The target is the ribosome-associated protein YbcJ, an S4-like RNA-binding protein from Nocardioidaceae.

Target sequence: MEIEIGEETIRLGQLLKFANLVADGAEAKTLIIDGAVRVDGEVETRRGRQVGIGSTVEIDLRQGRQELLVVHPGGRGRLLRPTLRDSRSDGHTEPAGDR

Starting binder: SELEEIIKDLLYDVADVEFDEFYNEVLKKKGKEEYTLKVYRELDKIIDSVLEENKDKLENFEIIVAIAEKIIKEKLKKIAAQL

Backbone model:
């Protein structure tokens, strides 16, 4: 999963929340402190760790390991853009997850 | 320094609590989630500023935390009024 940020870095705890991998800051803090998160292959226990463009973050969740790649905005396809304003409203626009 | 890192971690706790409430009560309800990163940046600026302004008196960390909490709450209130 690629996460776009508009600045050079983001705090690790913010990144997990921004990626929708946790419900709140308390959950992010718990995962990080418990050693469930790696930044560039190394366990990171500080939720204030600055994570930059090009870094890989791995998170061990109950449903499995997730991997984030932090990227610069504007690079990826927008296949999931909202289509509610379009005239096609059937079939394929069921949000596979919703939002 | 070790003390500065401890205090910074306490300020992160404050900012996270305040942001999570602001996100759910303001950004999400108004459909303004696109402002999330901007709000994160504003809170981080406050944290850095409070630490810098008080770097010679870090042993007064309870006061520093209270100052940061107040400033963060005021900032989020102003942002909410502008959305």
């Amino acid at each position: 999963m690629e996460i776009e940020i508009g600045e050079e870095t983001i705090r690790l705890g913010q990144l997990l929340k921004f990626a929708n991998l946790v419900a709140d800051g308390a959950e992010a803090k718990t995962l990080i402190i418990d050693g469930a998160v790696r930044v560039d292959g190394e366990v990171e226990t500080r939720r204030g760790r600055q994570v930059g463009i090009g870094s890989t973050v791995e998170i061990d969740l109950r449903q499995g390991r997730q991997e984030l790649l932090v990227v610069h905005p504007g690079g990826r396809g927008r296949l999931l853009r909202p289509t509610l304003r379009d005239s096609r409203s059937d079939g394929h626009t069921e949000p596979a997850g919703d939002r | 320094s070790e003390l500065e890192e401890i205090i910074k971690d306490l300020l992160y706790d404050v900012a996270d609590v305040e942001f999570d409430e602001f996100y759910n009560e303001v950004l999400k309800k108004k459909g303004k989630e696109e402002y999330t990163l901007k709000v994160y940046r504003e809170l981080d600026k406050i944290i850095d500023s409070v630490l810098e302004e008080n770097k010679d008196k870090l042993e007064n960390f309870e006061i520093i935390v209270a100052i940061a909490e107040k400033i963060i709450k005021e900032k989020l209130k102003k942002i909410a009024a502008q959305l």

All structures here, and every change in binding, are computational predictions that no measurement has confirmed.

## Mutant 1: D13L

Asp13, on the binder's first helix, forms salt bridges with the target's Lys29 and Arg47. With leucine there, predicted affinity falls sharply, and no reliable bound pose emerges. A hydrocarbon side chain probably leaves those positive charges without a partner, so the starting design remains the baseline.

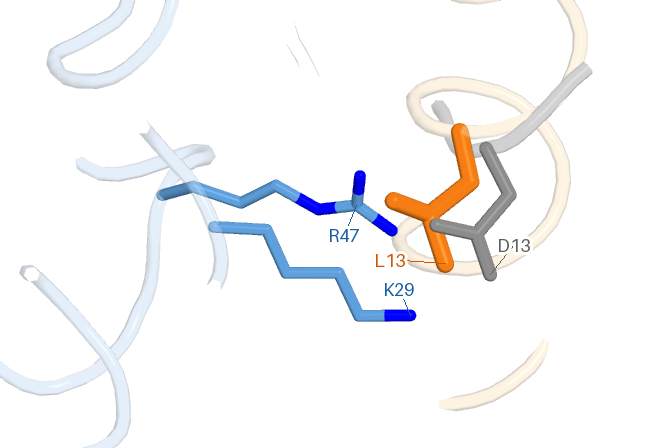
D13L overlaid on the earlier pose near Lys29 and Arg47, with the old side chain gray, the new one orange and target residues blue. These views use one predicted model apiece and draw its polar contacts as dashes; a bond that most other predictions lack is treated as absent in the text.

## Mutant 2: R41L

Arg41, on the binder's second helix, has no consistent target contact. Leucine is computed to be unfavorable, and the binder's placement becomes uncertain. The contacts don't explain this, although arginine may suit the acidic target loop nearby.

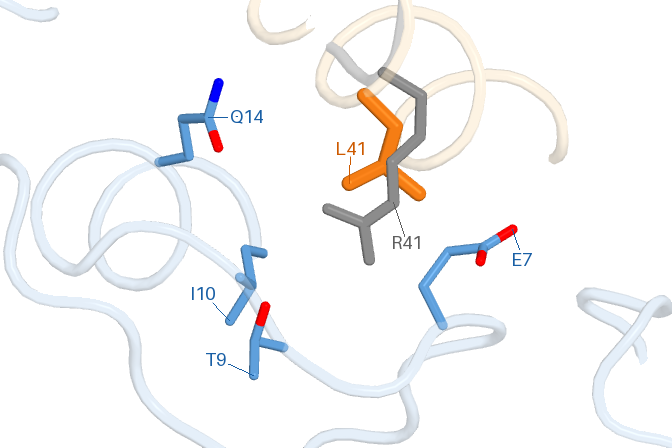
R41L beside target Glu7, Thr9, Ile10 and Gln14.

## Mutant 3: E33Q

Glu33, also on helix 2, makes no lasting contact with the target. This mutant is a better predicted binder and becomes the baseline. Gln33 forms no steady contact either, so any benefit from removing the charge is presumably indirect.

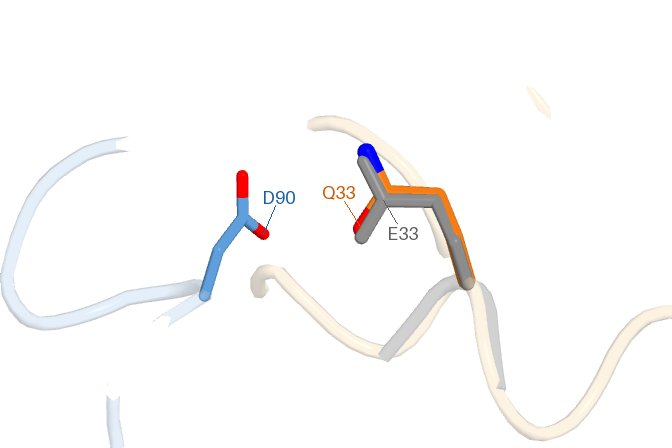
E33Q near target Asp90, with the old binder overlaid on the new pose.

## Mutant 4: D20E

On helix 1, Asp20 pairs with the target's Lys17, rests against Asp24 and hydrogen-bonds to the Gly25 backbone. Glutamate brings a large predicted loss and no dependable pose. The charge is unchanged, so the extra methylene may push the carboxylate out of a closely fitted site.

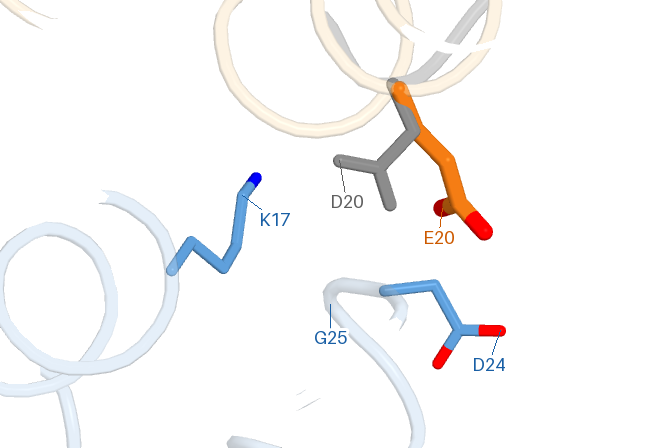
D20E with target Lys17, Asp24 and Gly25.

## Mutant 5: R41H

In the current baseline, the binder's Arg41 lies against the target's Glu8 and forms a salt bridge with it. Predicted affinity falls with histidine. His41 packs against Glu7 without an ion pair. Like leucine, this shorter, mostly neutral residue seems a poor substitute beside an acidic loop.

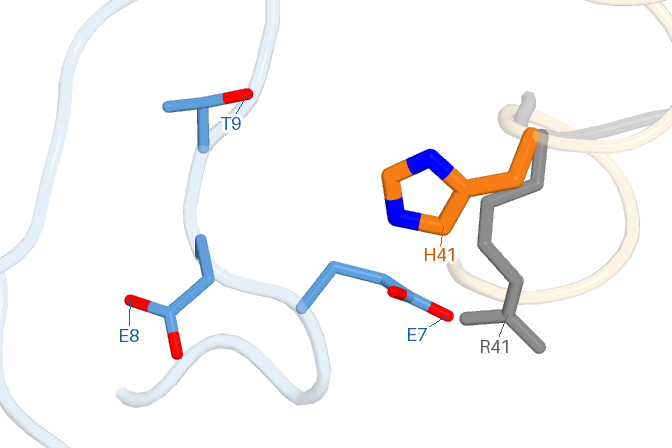
R41H near target Glu7, Glu8 and Thr9.

## Mutant 6: Y40F

Tyr40, on helix 2, sits against the target's Gln14 and Lys17. Removing its hydroxyl is computed to be favorable, and Y40F joins E33Q in the baseline.

Phe40 keeps the same partners, suggesting that the ring does the work and the hydroxyl only adds a desolvation cost. Elsewhere, the binder's Arg41 loses its Glu8 salt bridge and settles against Glu7, while its Asp20 comes close to the like charge of target Asp24.

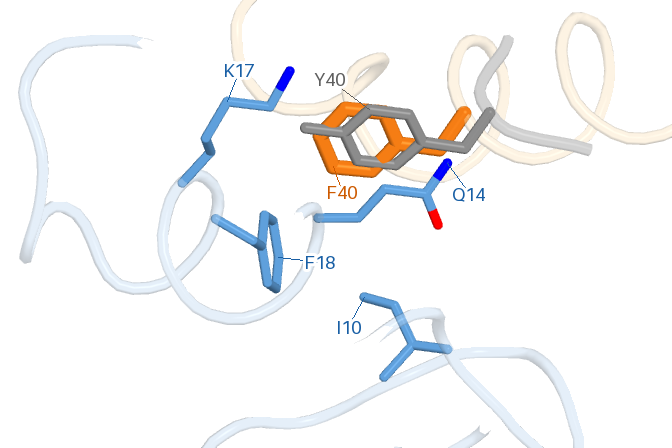
Y40F among target Ile10, Gln14, Lys17 and Phe18.

## Mutant 7: L37F

Leucine at binder position 37, on helix 2, makes hydrophobic contact with the target's Ile5 and Phe18. Phenylalanine gives a much poorer predicted binder. The ring keeps those partners and also reaches Gly6, Glu7 and Ile10, but the binder's Phe40 loses touch with Lys17. The added bulk may shift the helix out of its preferred position.

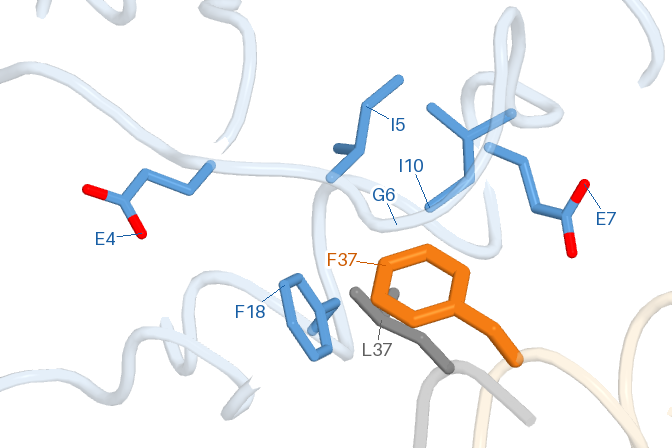
L37F with target Ile5, Gly6, Glu7, Ile10 and Phe18.

## Mutant 8: D13Q+D16T+D20S

These helix 1 aspartates face basic target residues: Asp13 pairs with Lys29 and Arg47, Asp16 with Lys17 and Arg47, and Asp20 with Lys17. Predicted affinity drops steeply, leaving no trustworthy pose. The mutations can't be judged separately here, but polar, neutral side chains apparently cannot stand in for this acidic stripe.

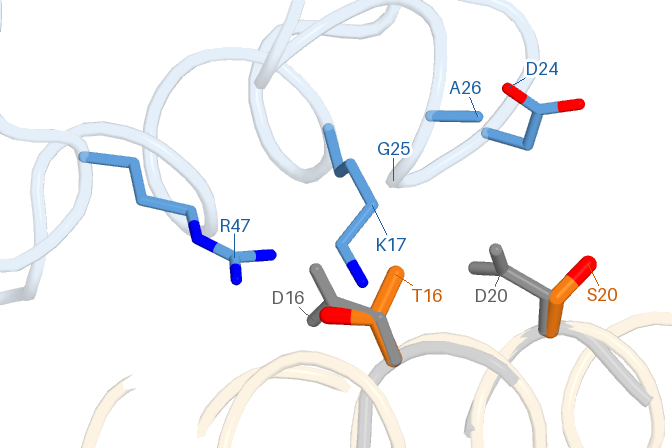
D16T and D20S overlaid on the earlier pose near target Lys17, Asp24, Gly25 and Arg47.

## Mutant 9: L37Y

Tyrosine replaces the binder's Leu37 against the target's Ile5 and Phe18. The result is a large predicted loss. Tyr37 touches everything Phe37 did and adds hydrogen bonds to the Glu7 and Thr9 backbones. Both aromatics gain contacts yet fare badly, which suggests that fit matters more here than contact area.

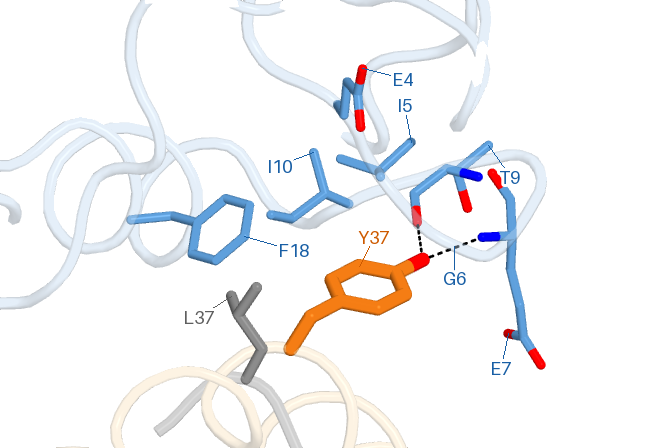
L37Y with target Ile5, Glu7, Thr9, Ile10 and Phe18.

## Mutant 10: L43I

Leu43, on the binder's helix 2, doesn't engage the target. Predicted affinity is essentially unchanged, and the baseline keeps leucine.

Ile43 also stays clear of the target, though other contacts shift. The binder's Asp9 gains a salt bridge to Lys29 and its Lys8 approaches the like-charged Arg11. Meanwhile, its Tyr12 leaves Gly48 and its Asp44 loses the Arg11 salt bridge. These shifts may roughly cancel.

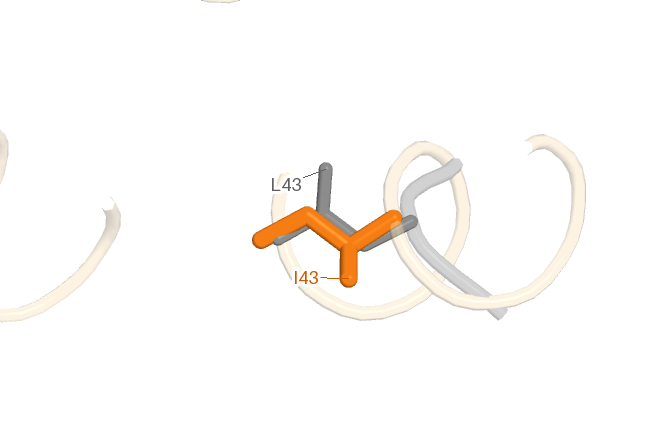
L43I, with no target residue near enough to draw.

## Mutant 11: D9Y+Y12R+D44Y

On helix 1, Asp9 holds the target's Arg47 through a salt bridge and a backbone hydrogen bond, and Tyr12 lies against Arg11 and Gly48. On helix 2, Asp44 pairs with Arg11 and hydrogen-bonds to Gln14.

The combination is computed to be strongly unfavorable, with no well-defined complex. Removing acids and adding an arginine beside the target's own arginines probably spoils the charge match, though no single mutation can be blamed.

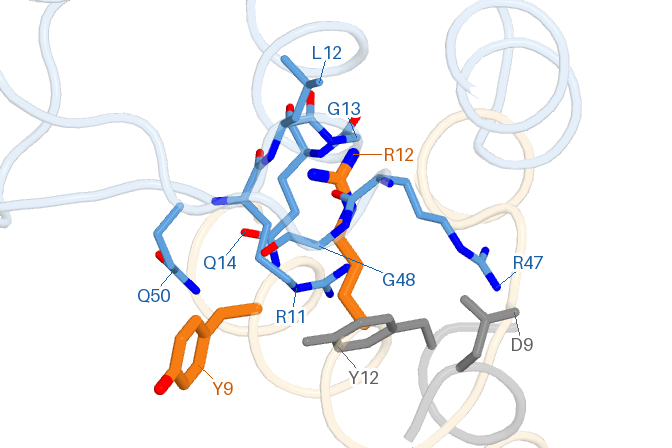
Y12R and D9Y overlaid on the earlier pose near target Arg11, Gln14, Arg47 and Gly48.

## Mutant 12: L3E+D44N+F61I

The binder's Leu3 (helix 1) and Phe61 (helix 3) have no regular target partners, while Asp44 bonds to the target's Arg11 and Gln14. Predicted affinity holds about level, and none of these mutations is kept from this mutant.

Glu3 and Ile61 remain off the interface. Asn44 gives up the salt bridge but still packs against Arg11 and hydrogen-bonds to Gln14. The charge therefore looks dispensable, unless the other mutations mask a cost.

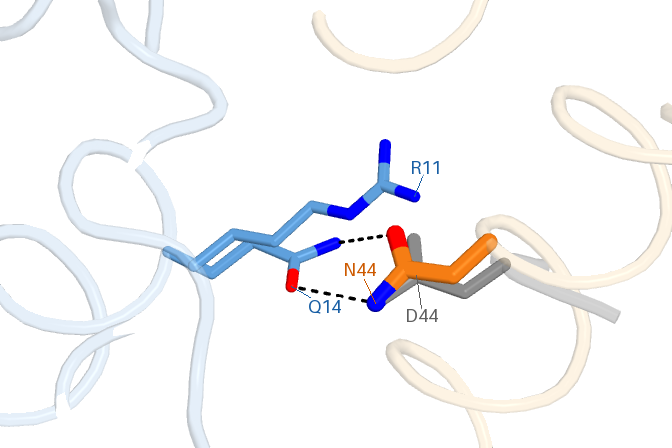
D44N with target Arg11 and Gln14.

## Mutant 13: L37M+R41N+D44G

All three sites lie on helix 2. Leu37 touches the target's Ile5 and Phe18, Arg41 now pairs with Glu7, and Asp44 engages Arg11 and Gln14. This is a far poorer predicted binder, with no convincing pose. Lost polar contacts, altered packing and glycine's tendency to loosen helices could each contribute.

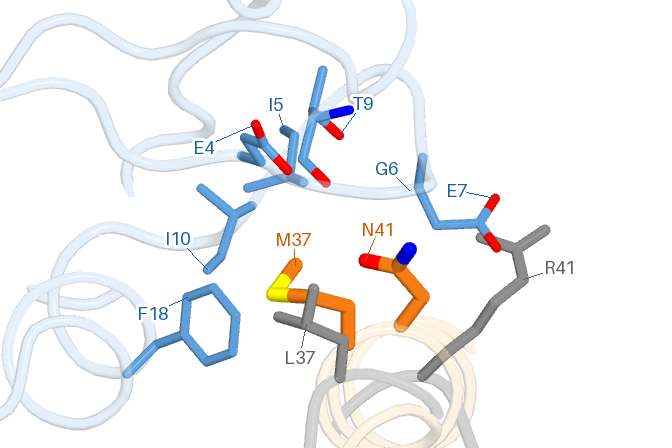
L37M and R41N near target Ile5, Glu7, Ile10 and Phe18.

## Mutant 14: F19A+F40E+R41H

The binder's Phe19 (helix 1) only grazes the target's Lys17, Phe40 rests on Gln14 and Lys17, and Arg41 pairs with Glu7. Predicted affinity falls a long way, and the binding mode is unresolved. R41H was already unfavorable alone, and removing the aromatic rings may further weaken packing around Lys17.

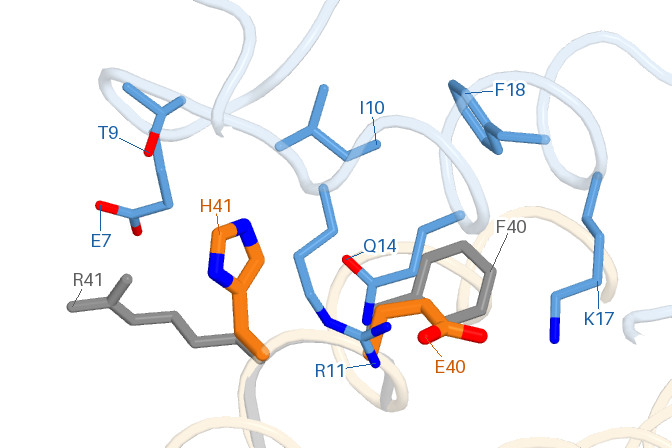
F40E and R41H overlaid on the earlier pose near target Glu7, Gln14, Lys17 and Phe18.

## Mutant 15: K30R+T36I+D44N

Lys30, on helix 1, has no stable target contact. On helix 2, Thr36 touches the target's Phe18, and Asp44 again engages Arg11 and Gln14. Together the mutations give a predicted gain, and all enter the baseline.

Arg30 stays off the interface, Ile36 packs on Phe18, and Asn44 hydrogen-bonds to both Arg11 and Gln14. Isoleucine is plausibly a better match than threonine for an aromatic ring, but no mutant isolates its contribution.

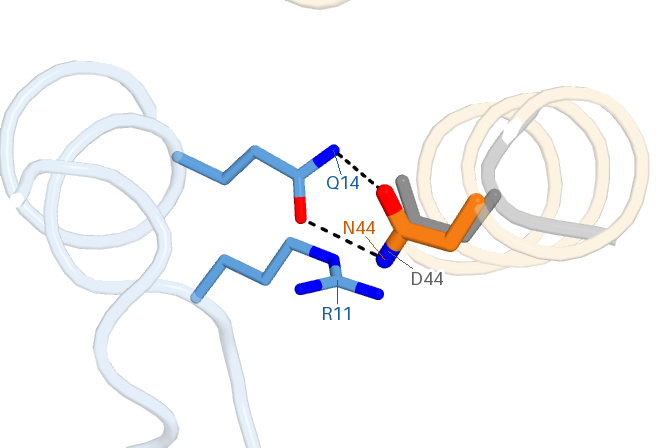
D44N alongside target Arg11 and Gln14.

## Mutant 16: I6R

Ile6, early in the binder's helix 1, has no steady target partner. Arginine there causes a large predicted loss. Arg6 doesn't engage the target either, but the binder's Asp9 loses both its salt bridge and its backbone hydrogen bond to Arg47. One helical turn away, the new arginine might compete for Asp9 or disturb local packing.

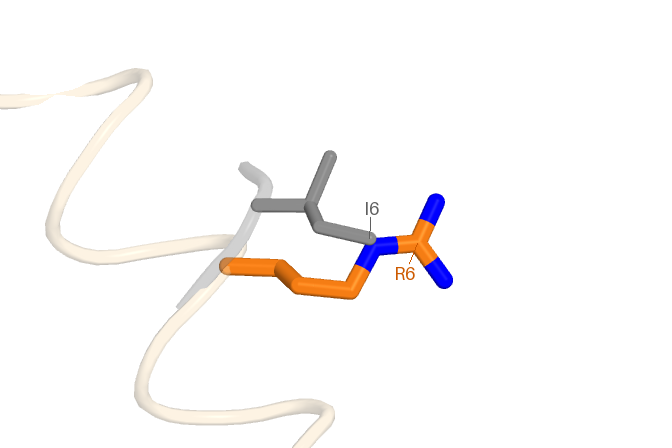
I6R, with no target residue within drawing range.

## Mutant 17: D16S

The binder's Asp16 bridges the target's Lys17 and Arg47 and lies against Gly25. Serine is computed to be unfavorable, so the baseline stands. Ser16 only brushes Gly25, Ala26 and Arg47, and the missing salt bridges are the likely cost.

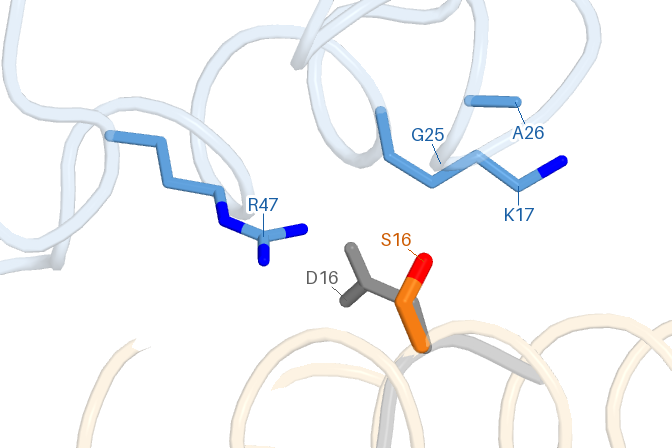
D16S with target Lys17, Gly25, Ala26 and Arg47.

## The best design and what the predictions favor

The best design is mutant 15, which carries K30R+E33Q+T36I+Y40F+D44N. It is a much better predicted binder than the start, with a confidently modelled interface.

Final binder: SELEEIIKDLLYDVADVEFDEFYNEVLKKRGKQEYILKVFRELNKIIDSVLEENKDKLENFEIIVAIAEKIIKEKLKKIAAQL

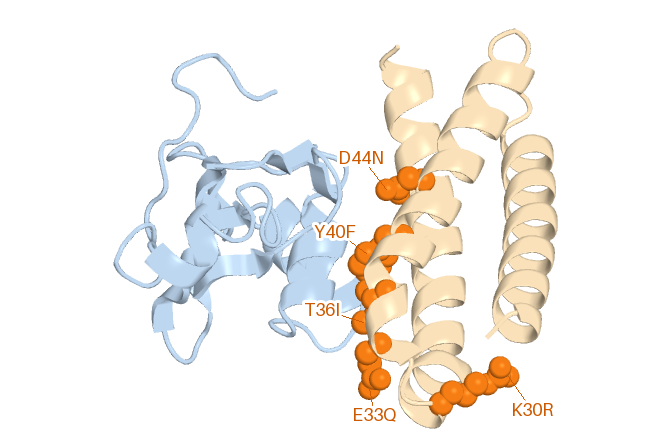
The final complex, with the target pale blue, the binder pale orange and the side chains that differ from the start as orange spheres.

On helix 1, the predictions favor aspartates at binder positions 9, 13, 16 and 20, facing the target's Lys17, Lys29 and Arg47. Position 20 appears to need aspartate's short reach as well as its charge. Tyr12 packs against Arg11, Arg47 and Gly48, and Phe19 against Lys17, though neither was tested alone.

On helix 2, they favor nonpolar side chains: Ile36 and Leu37 against the target's Phe18, with Leu37 also meeting Ile5, and Phe40 against Gln14 and Lys17. Arginine is preferred at 41, beside the acidic loop. Position 44 takes a small hydrogen-bonding residue, asparagine or aspartate, for Arg11 and Gln14, and in the final model the binder's Asp48 supplies a salt bridge to Arg11.

The predictions argue against neutralizing the acidic stripe, lengthening Asp20, placing an aromatic at 37, trading Arg41 for a neutral residue, or introducing arginine at position 6.